# Reshaping a minibinder for a DUF2505 protein

Target, a DUF2505 domain-containing protein from Actinomycetes: MKFRHVLTYAAPLDEVYAMLADPEFREFVAQDQLVDAHSVSVSQTGRGMDVAIDLTRSTDGLASFAKSFVGESIKTEQRESWTGTDRASMTLSVPGKPGSMTGTITLTEAAGVTTETIDGDIKVSIPLVGGKLEGVIADLFTTALQVEQEVGTAWLAGEFDAED

Starting binder, 67 residues: VRKYRSSLNLTPEERAEEKELRGRDKLEKARETSDPDERRRLLRLTVRFFSAAGNREGARAARRELR

This is the structural model for those sequences.
Amino acid sequence: MKFRHVLTYAAPLDEVYAMLADPEFREFVAQDQLVDAHSVSVSQTGRGMDVAIDLTRSTDGLASFAKSFVGESIKTEQRESWTGTDRASMTLSVPGKPGSMTGTITLTEAAGVTTETIDGDIKVSIPLVGGKLEGVIADLFTTALQVEQEVGTAWLAGEFDAED
Amino acid sequence: VRKYRSSLNLTPEERAEEKELRGRDKLEKARETSDPDERRRLLRLTVRFFSAAGNREGARAARRELR
């Protein structure tokens, strides 16, 4: 299953990258999704970074067929490998399940606006139901990216740290 | 502490309520810790949760405690 999502920020690329490199930003994006457990790490690697995000969330609210396959909770492991400030390879996996996404994250800037583009391919190797489960993973990740857009917009506007 | 709801079917109002609760929990922990760096981290998180919940007065009060 092909996956594509685009985020836009009214900020320069270097400011968007600095935000993505801030562990506190990644932490709050994880927590604002209202997950049951999270773990975030951001490590500098020369001109880029490695990002690891582990989330555990309840399957409460998923369709009954999805709950039957994943159980009461779902754990996801997101890994990003940035080789510079404008591009990363990424994976999203479900430990112990035959489901993953592989893809890229790209930052591009035009006219003071930075665009973050995620392109990937979701694969669930389960006969008959794999395509439906790919759709569930896509919907969950899209929701996570929508939270990232909302938090990131407020973050770059200084809304969390405004004093007056 | 696991007294939050983490349901995927929360309404916008229910999500705001959950964020408010998480902000209150972080504020309580910030007031209980003796580690200044941990206290500041928890207060920043309190501000973020209260802001995301639409609790502007709670966010302002937590910012004052950061000073």
């Amino acid at each position: 299953m092909k996956f594509r999502h685009v985020l836009t920020y009214a900020a320069p690329l270097d400011e968007v990258y600095a935000m993505l490199a801030d562990p506190e930003f990644r932490e709050f994006v994880a927590q604002d999704q209202l997950v049951d457990a999270h773990s975030v790490s951001v490590s500098q690697t020369g001109r880029g970074m490695d990002v690891a995000i582990d989330l555990t969330r309840s399957t409460d609210g998923l369709a009954s067929f999805a709950k039957s396959f994943v159980g009461e909770s779902i754990k996801t492991e997101q890994r990003e490998s940035w080789t510079g400030t404008d591009r990363a390879s990424m994976t999203l996996s479900v430990p112990g399940k035959p489901g993953s996404m592989t893809g890229t994250i790209t930052l591009t800037e035009a006219a003071g606006v930075t665009t973050e583009t995620i392109d990937g391919d979701i694969k669930v190797s389960i006969p008959l139901v794999g395509g439906k489960l790919e759709g569930v993973i896509a919907d969950l990740f899209t929701t996570a990216l929508q939270v990232e857009q909302e938090v990131g917009t407020a973050w770059l506007a200084g809304e969390f740290d405004a004093e007056d | 502490v696991r007294k939050y709801r983490s349901s995927l079917n929360l309404t916008p109002e229910e999500r705001a309520e959950e964020k408010e609760l998480r902000g209150r929990d972080k504020l309580e922990k910030a007031r209980e810790t003796s580690d200044p760096d941990e206290r500041r981290r928890l207060l920043r998180l309190t501000v973020r949760f209260f802001s995301a919940a639409g609790n502007r007065e709670g966010a302002r009060a937590a910012r004052r405690e950061l000073r």

The target site combines helical residues (E24, F28, Q31, D32, L140), loops around L34 and L62, and an acidic tail, G158 to D164, containing F160. All structures and binding verdicts here come from computed models rather than measurements. Each variant alters the baseline, the best binder so far.

## L8G, E28R, R63A

Binder loop residue L8 rests against target R57, L62 and L140. R63, in helix 3, hydrogen-bonds to the target tail's backbone; binder E28 lacks stable contacts. Would these replacements compromise the hold?

Result: Yes, the predicted hold weakens greatly. No reliable pose emerges, plausibly because both the loop and helix 3 lose anchors.

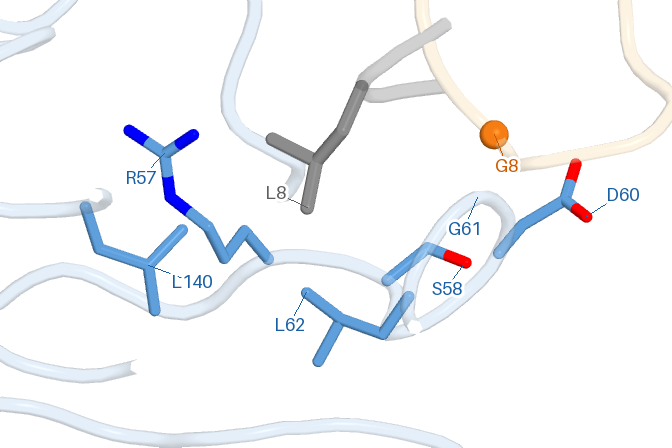
L8G overlaid on the earlier pose, old side chain gray and new orange, with target R57, L62 and L140 in blue. In every panel, a dashed line is a polar contact in that particular model; some don't hold up in repeat predictions, and the text doesn't count them.

## E13A, A52S

Binder A52, in helix 2, grazes target F28 and D32; binder E13 has no regular partner. Does this pair favour or disfavour binding?

Result: It favours predicted binding and becomes the baseline. S52 only brushes target D32 and A13 stays free, but binder K26 and R40 gain bonds to target Q31 and E24. Other contacts disappear, leaving the cause unclear.

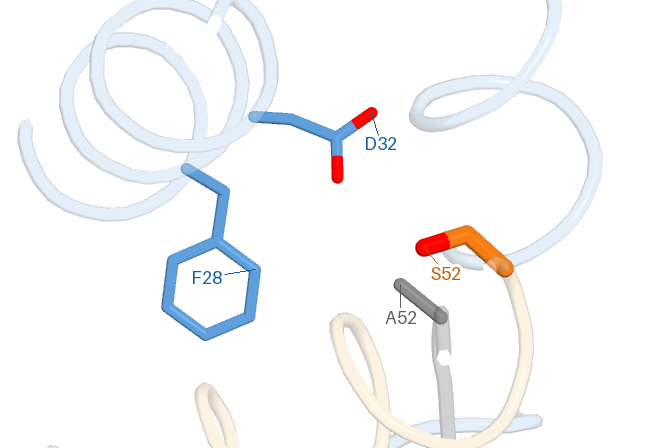
A52S beside target F28 and D32.

## F49H, R60N

Binder F49 (helix 2) lies against target Q31, and R60 (helix 3) against target E163. With these replacements, would binding strengthen?

Result: No, it is predicted to weaken sharply. H49 keeps its partner, while N60 scarcely reaches target E163. A more polar ring or reduced charge attraction could be responsible.

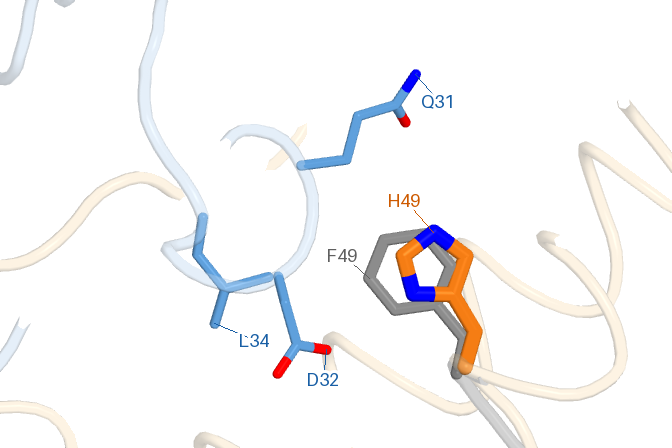
F49H with target Q31, D32 and L34.

## K19A, R64P

Binder K19 (helix 1) and R64 (helix 3) form salt bridges with target D32 and E163, respectively. Would this variant disrupt binding?

Result: Yes, modelled binding is severely disrupted, with no dependable pose. Both positive charges vanish, and proline may distort the helix.

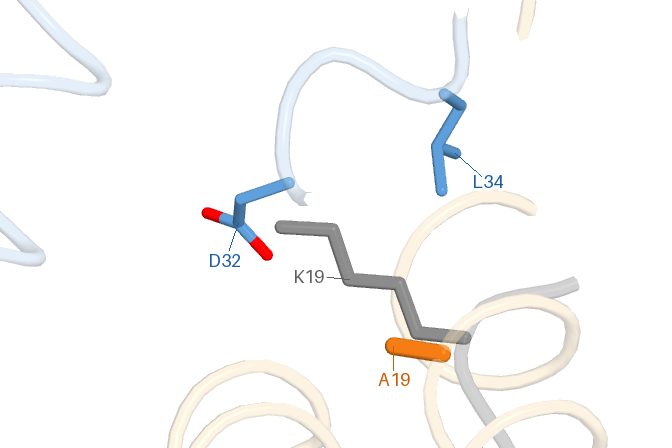
K19A near target D32 and L34.

## R5L, S7R, R67I

Binder loop residues R5 and S7 sit by target L34, with S7 bonding to target Q33's backbone. The binder's terminal R67 hydrogen-bonds to target E163 and D164. Would the hold suffer?

Result: Yes, it is expected to loosen. L5 is unengaged, R7 meets target D60, and I67 only skims target A162. Lost hydrogen bonds may contribute.

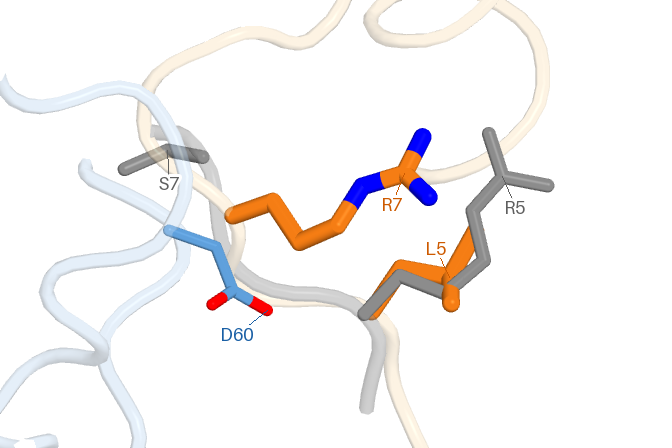
S7R and R5L with target D60.

## S7F, R22I, F49G

Binder S7 and helix 1's R22 contact target L34, while binder F49 meets target Q31. Do these replacements help or hinder binding?

Result: They greatly hinder predicted binding. F7 adds target T143 and V147, and I22 reaches target Q31, which G49 hardly touches. Glycine may leave a gap and destabilize helix 2.

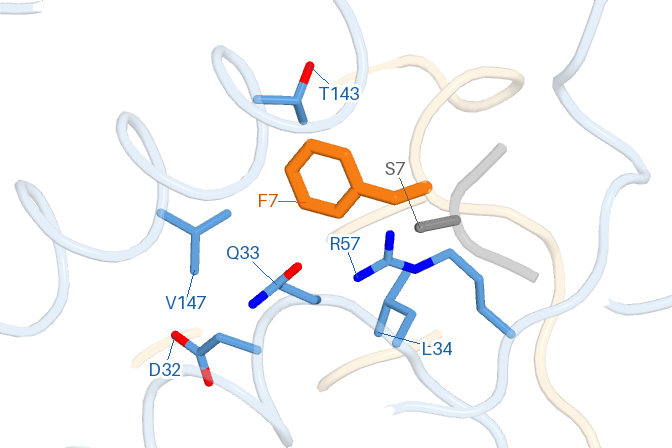
S7F among target L34, T143 and V147.

## R44Y, R63K

Binder R44, in helix 2, pairs with target E24 and lies against target F28, W155 and F160. Binder R63 grips the tail's backbone. Would binding be disturbed?

Result: Yes, badly in the prediction, which finds no trustworthy arrangement. Tyrosine lacks arginine's charge and lysine its branched hydrogen-bonding group; either loss could matter.

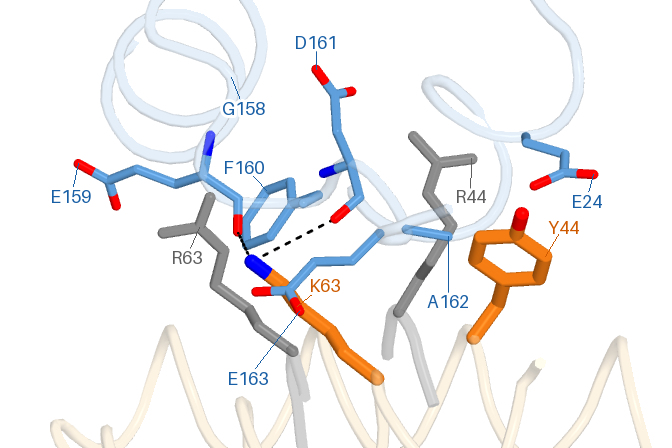
R63K and R44Y with target E24 and G158 to E163.

## L10M, S51D, R63A

Binder L10 and S51 lightly touch target L34 and E159, respectively, and binder R63 bonds to target D161's backbone. Would this variant disrupt binding?

Result: Yes, computed binding falls steeply and the pose is uncertain. Alanine removes a tail anchor, and D51 may repel the target's acidic residues.

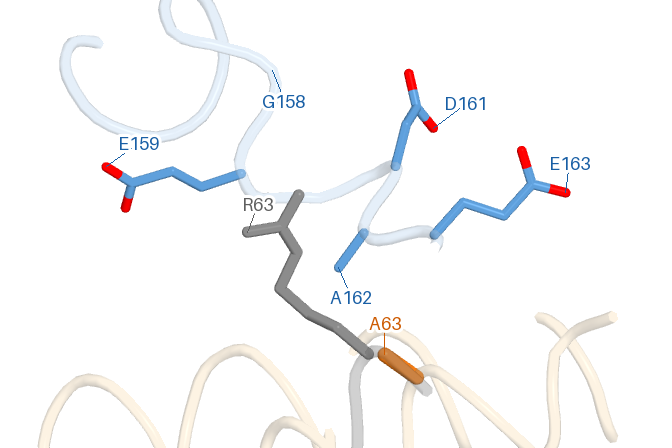
R63A beside target E159, D161 and E163.

## L10I, R63K, R67D

Binder L10 brushes target L34, while binder R63 and R67 hydrogen-bond to the tail. Would these replacements compromise the hold?

Result: Yes, the predicted hold is far weaker. I10 disengages, K63 bonds to target E159's backbone, and D67 makes only marginal contact. Charge repulsion from the tail is a plausible contributor.

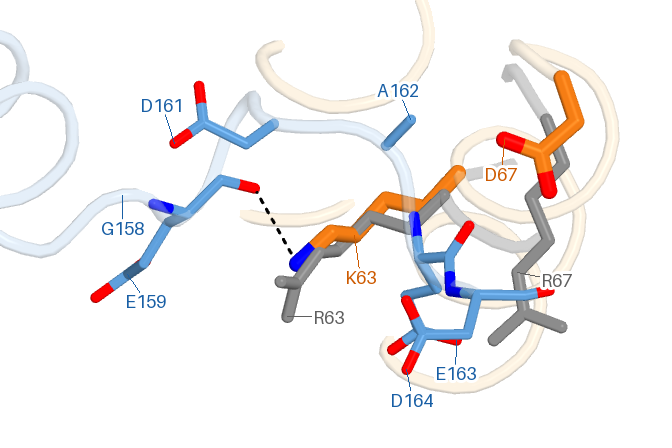
R63K and R67D along target D161 to D164.

## L45N, S51P

In binder helix 2, L45 covers target F28 and Q31, and S51 grazes target E159. Is binding favoured or disfavoured?

Result: It is strongly disfavoured in the model, with no convincing pose. Polar asparagine probably suits the aromatic patch poorly, and proline may kink the helix.

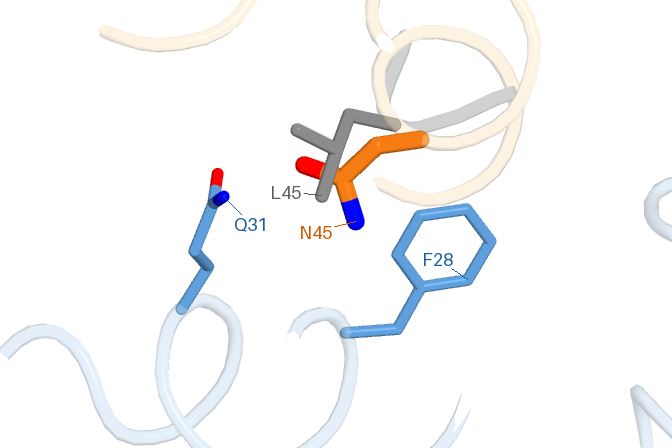
L45N against target F28 and Q31.

## K26F, R44E, R63A

Binder K26 hydrogen-bonds to target Q31, R44 pairs with target E24, and R63 holds the tail. With this variant, would binding get stronger?

Result: No, predicted binding is much weaker. The binder repositions, with E44 bonding to target Q146 and A63 unengaged. Reversing the charge facing target E24 may undermine the original fit.

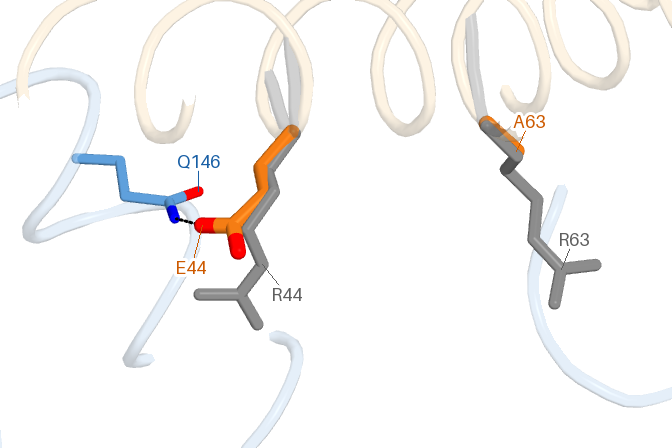
R44E and R63A with target Q146.

## S7T, N9K, K26Y

Binder S7 contacts target Q33 and L34, N9 meets target G61, and K26 bonds to target Q31. Would these replacements disrupt binding?

Result: Yes, the predicted loss is large. All three positions keep their partners, so the contacts do not explain it.

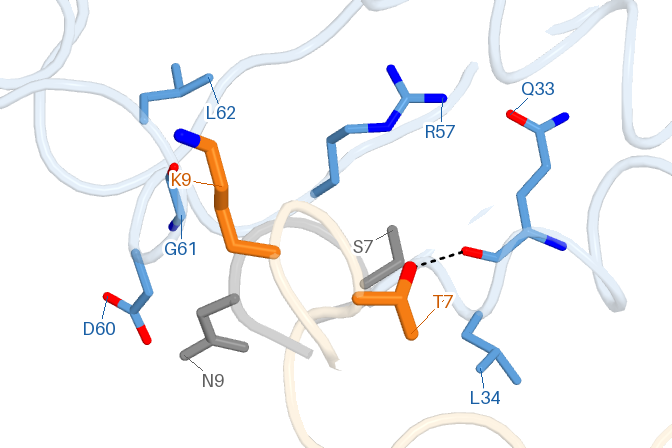
S7T and N9K near target Q33, L34 and G61.

## R2K, S7F, R48Y

Binder R2 is free and S7 bonds to target Q33. In helix 2, R48 bridges to target D32 and E150 and touches target V151 and F160. Would the hold be compromised?

Result: Yes, the modelled hold weakens greatly. Y48 retains the packing but trades salt bridges for a hydrogen bond. F7 moves to target R57 and L140, possibly competing with binder L8.

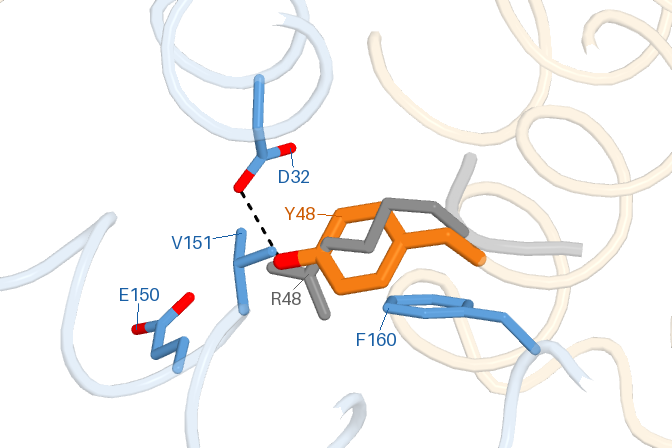
R48Y among target D32, E150, V151 and F160.

## N9Q, R44Y, L45I

Binder N9 touches target G61, R44 pairs with target E24, and L45 covers target F28 and Q31. Does this combination favour binding?

Result: No, it strongly disfavours predicted binding. Q9 and I45 keep their partners, and Y44 engages the tail, but binder positions 40 and 44 lose their bridges to target E24, which may be the cost.

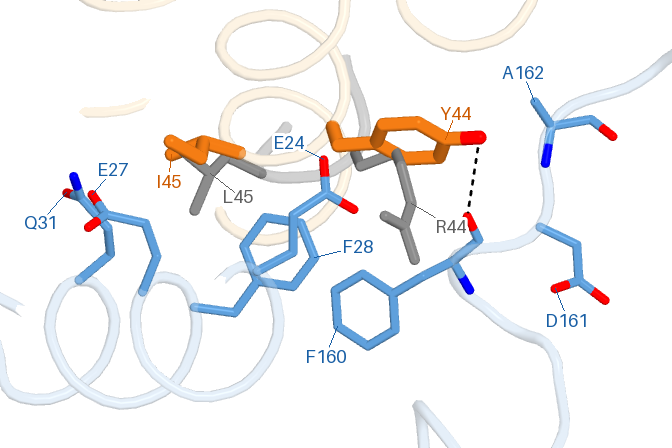
R44Y and L45I with target E24, F28, Q31 and F160.

## V1Q, N9S, R56K

Binder loop residue N9 rests on target G61; binder V1 and R56 lack lasting contacts. If the binder carried these replacements, would binding strengthen?

Result: Yes, it is predicted to strengthen, and this becomes the baseline. S9 meets target D60, while Q1 and K56 remain free. A smaller residue may fit this loop better, though its effect is not isolated.

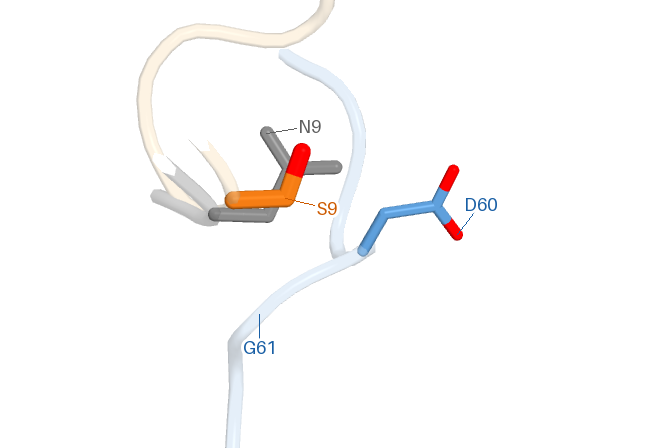
N9S beside target D60 and G61.

## S9D, S52H, R64D

Binder S9 contacts target D60, while binder S52 and R64 skim target D32 and E163, respectively. Would this variant disrupt binding?

Result: Yes, computed binding drops sharply and the pose changes. H52 meets target F160, while D9 and D64 disengage, consistent with repulsion between acidic groups.

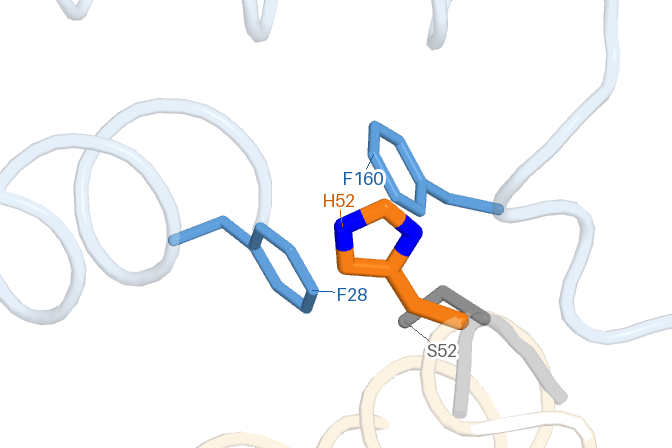
S52H with target F28 and F160.

## L21Y, E28A, R48V

Binder L21 and E28, in helix 1, lack stable partners. Binder R48 forms salt bridges with target D32 and E150. Would these replacements compromise the hold?

Result: Unlikely; the predicted hold tightens, making this the baseline. Y21 and A28 stay free, V48 nestles against target F28, D32 and F160, and the binder's opening loop shifts its contacts. Compact, nonpolar valine may suit this aromatic patch, but the other replacements could contribute.

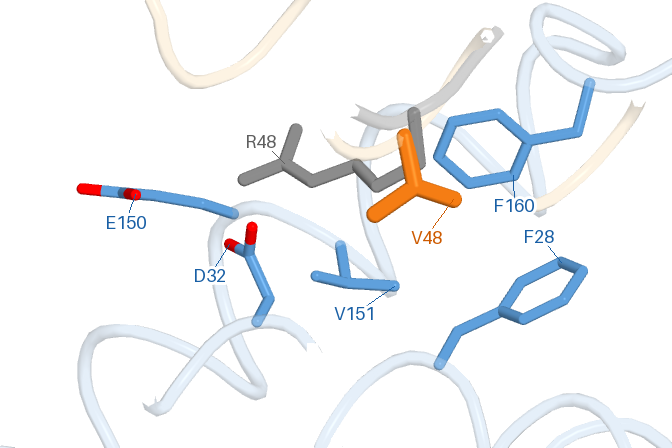
R48V among target F28, D32, E150 and F160.

## R44Q, V48I

Binder R44 bridges to target E24 and D161, and V48 sits against target F28, D32 and F160. Does this pair help or hinder binding?

Result: It greatly hinders predicted binding. Both positions keep their packing, but neutral Q44 cannot form salt bridges. That seems the likelier cause, although I48's extra bulk may matter.

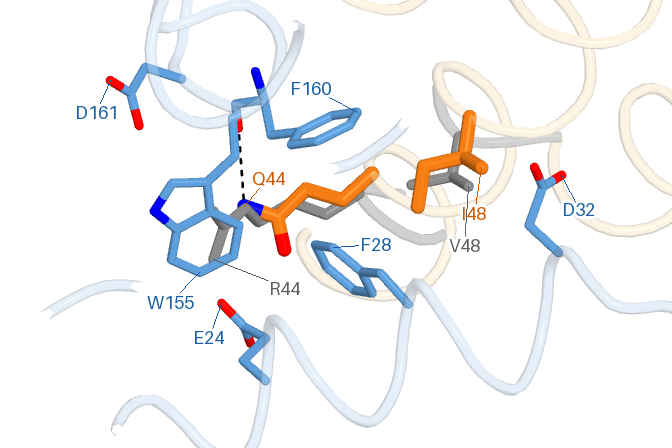
R44Q and V48I with target E24, F28, F160 and D161.

## Y4R, R41W, L66F

Binder Y4 is unengaged, R41 (helix 2) grazes target E24, and L66 (helix 3) touches target A162. With these replacements, would binding get stronger?

Result: No, it is expected to be far weaker. W41 spreads over target E24, E27 and F28, and F66 adds target D161, but binder S6 and S7 lose hydrogen bonds. These mixed changes offer no clear explanation.

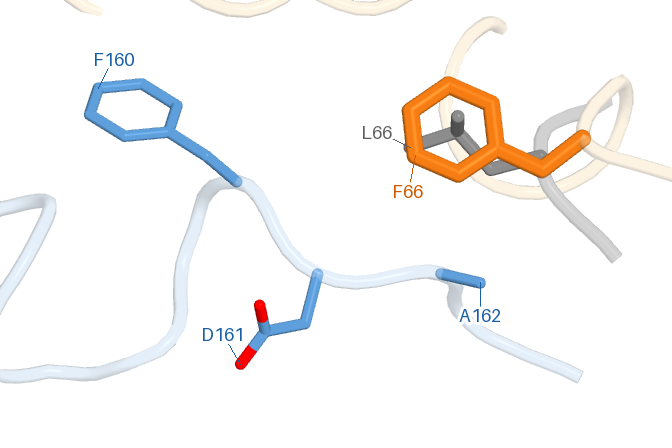
L66F near target F160, D161 and A162.

## What the target wants

The best design: QRKYRSSLSLTPAERAEEKEYRGRDKLAKARETSDPDERRRLLRLTVVFFSSAGNKEGARAARRELR

It carries V1Q, N9S, E13A, L21Y, E28A, R48V, A52S and R56K. Its interface is confidently modelled, and its predicted binding far exceeds the starting binder's.

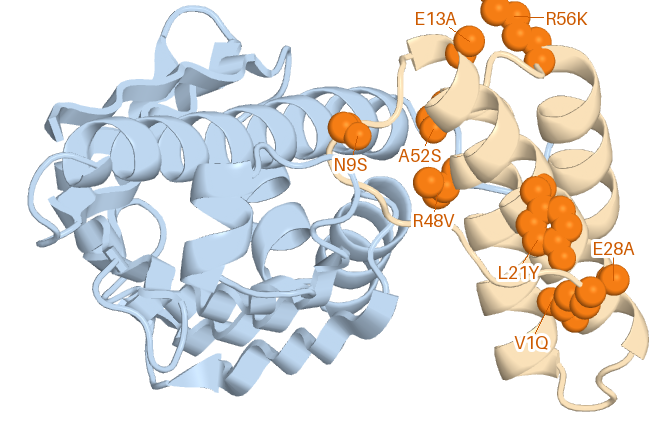
The final complex, target pale blue and binder pale orange, with replaced side chains as orange spheres.

Because replacements come in groups, individual preferences are inferences. In binder helix 2, the predictions favour arginine at 44 for target E24 and D161, with nonpolar L45, V48 and F49 over the patch formed by target F28, Q31 and F160. They favour arginines at binder positions 60, 63, 64 and 67 along the acidic tail, K19 opposite target D32, and L8 against target L62 and L140, flanked by small serines.

They argue against acidic residues facing this acidic site, proline or glycine in the contacting helices, and exchanging binder R44 or R63, even for residues that preserve some contacts.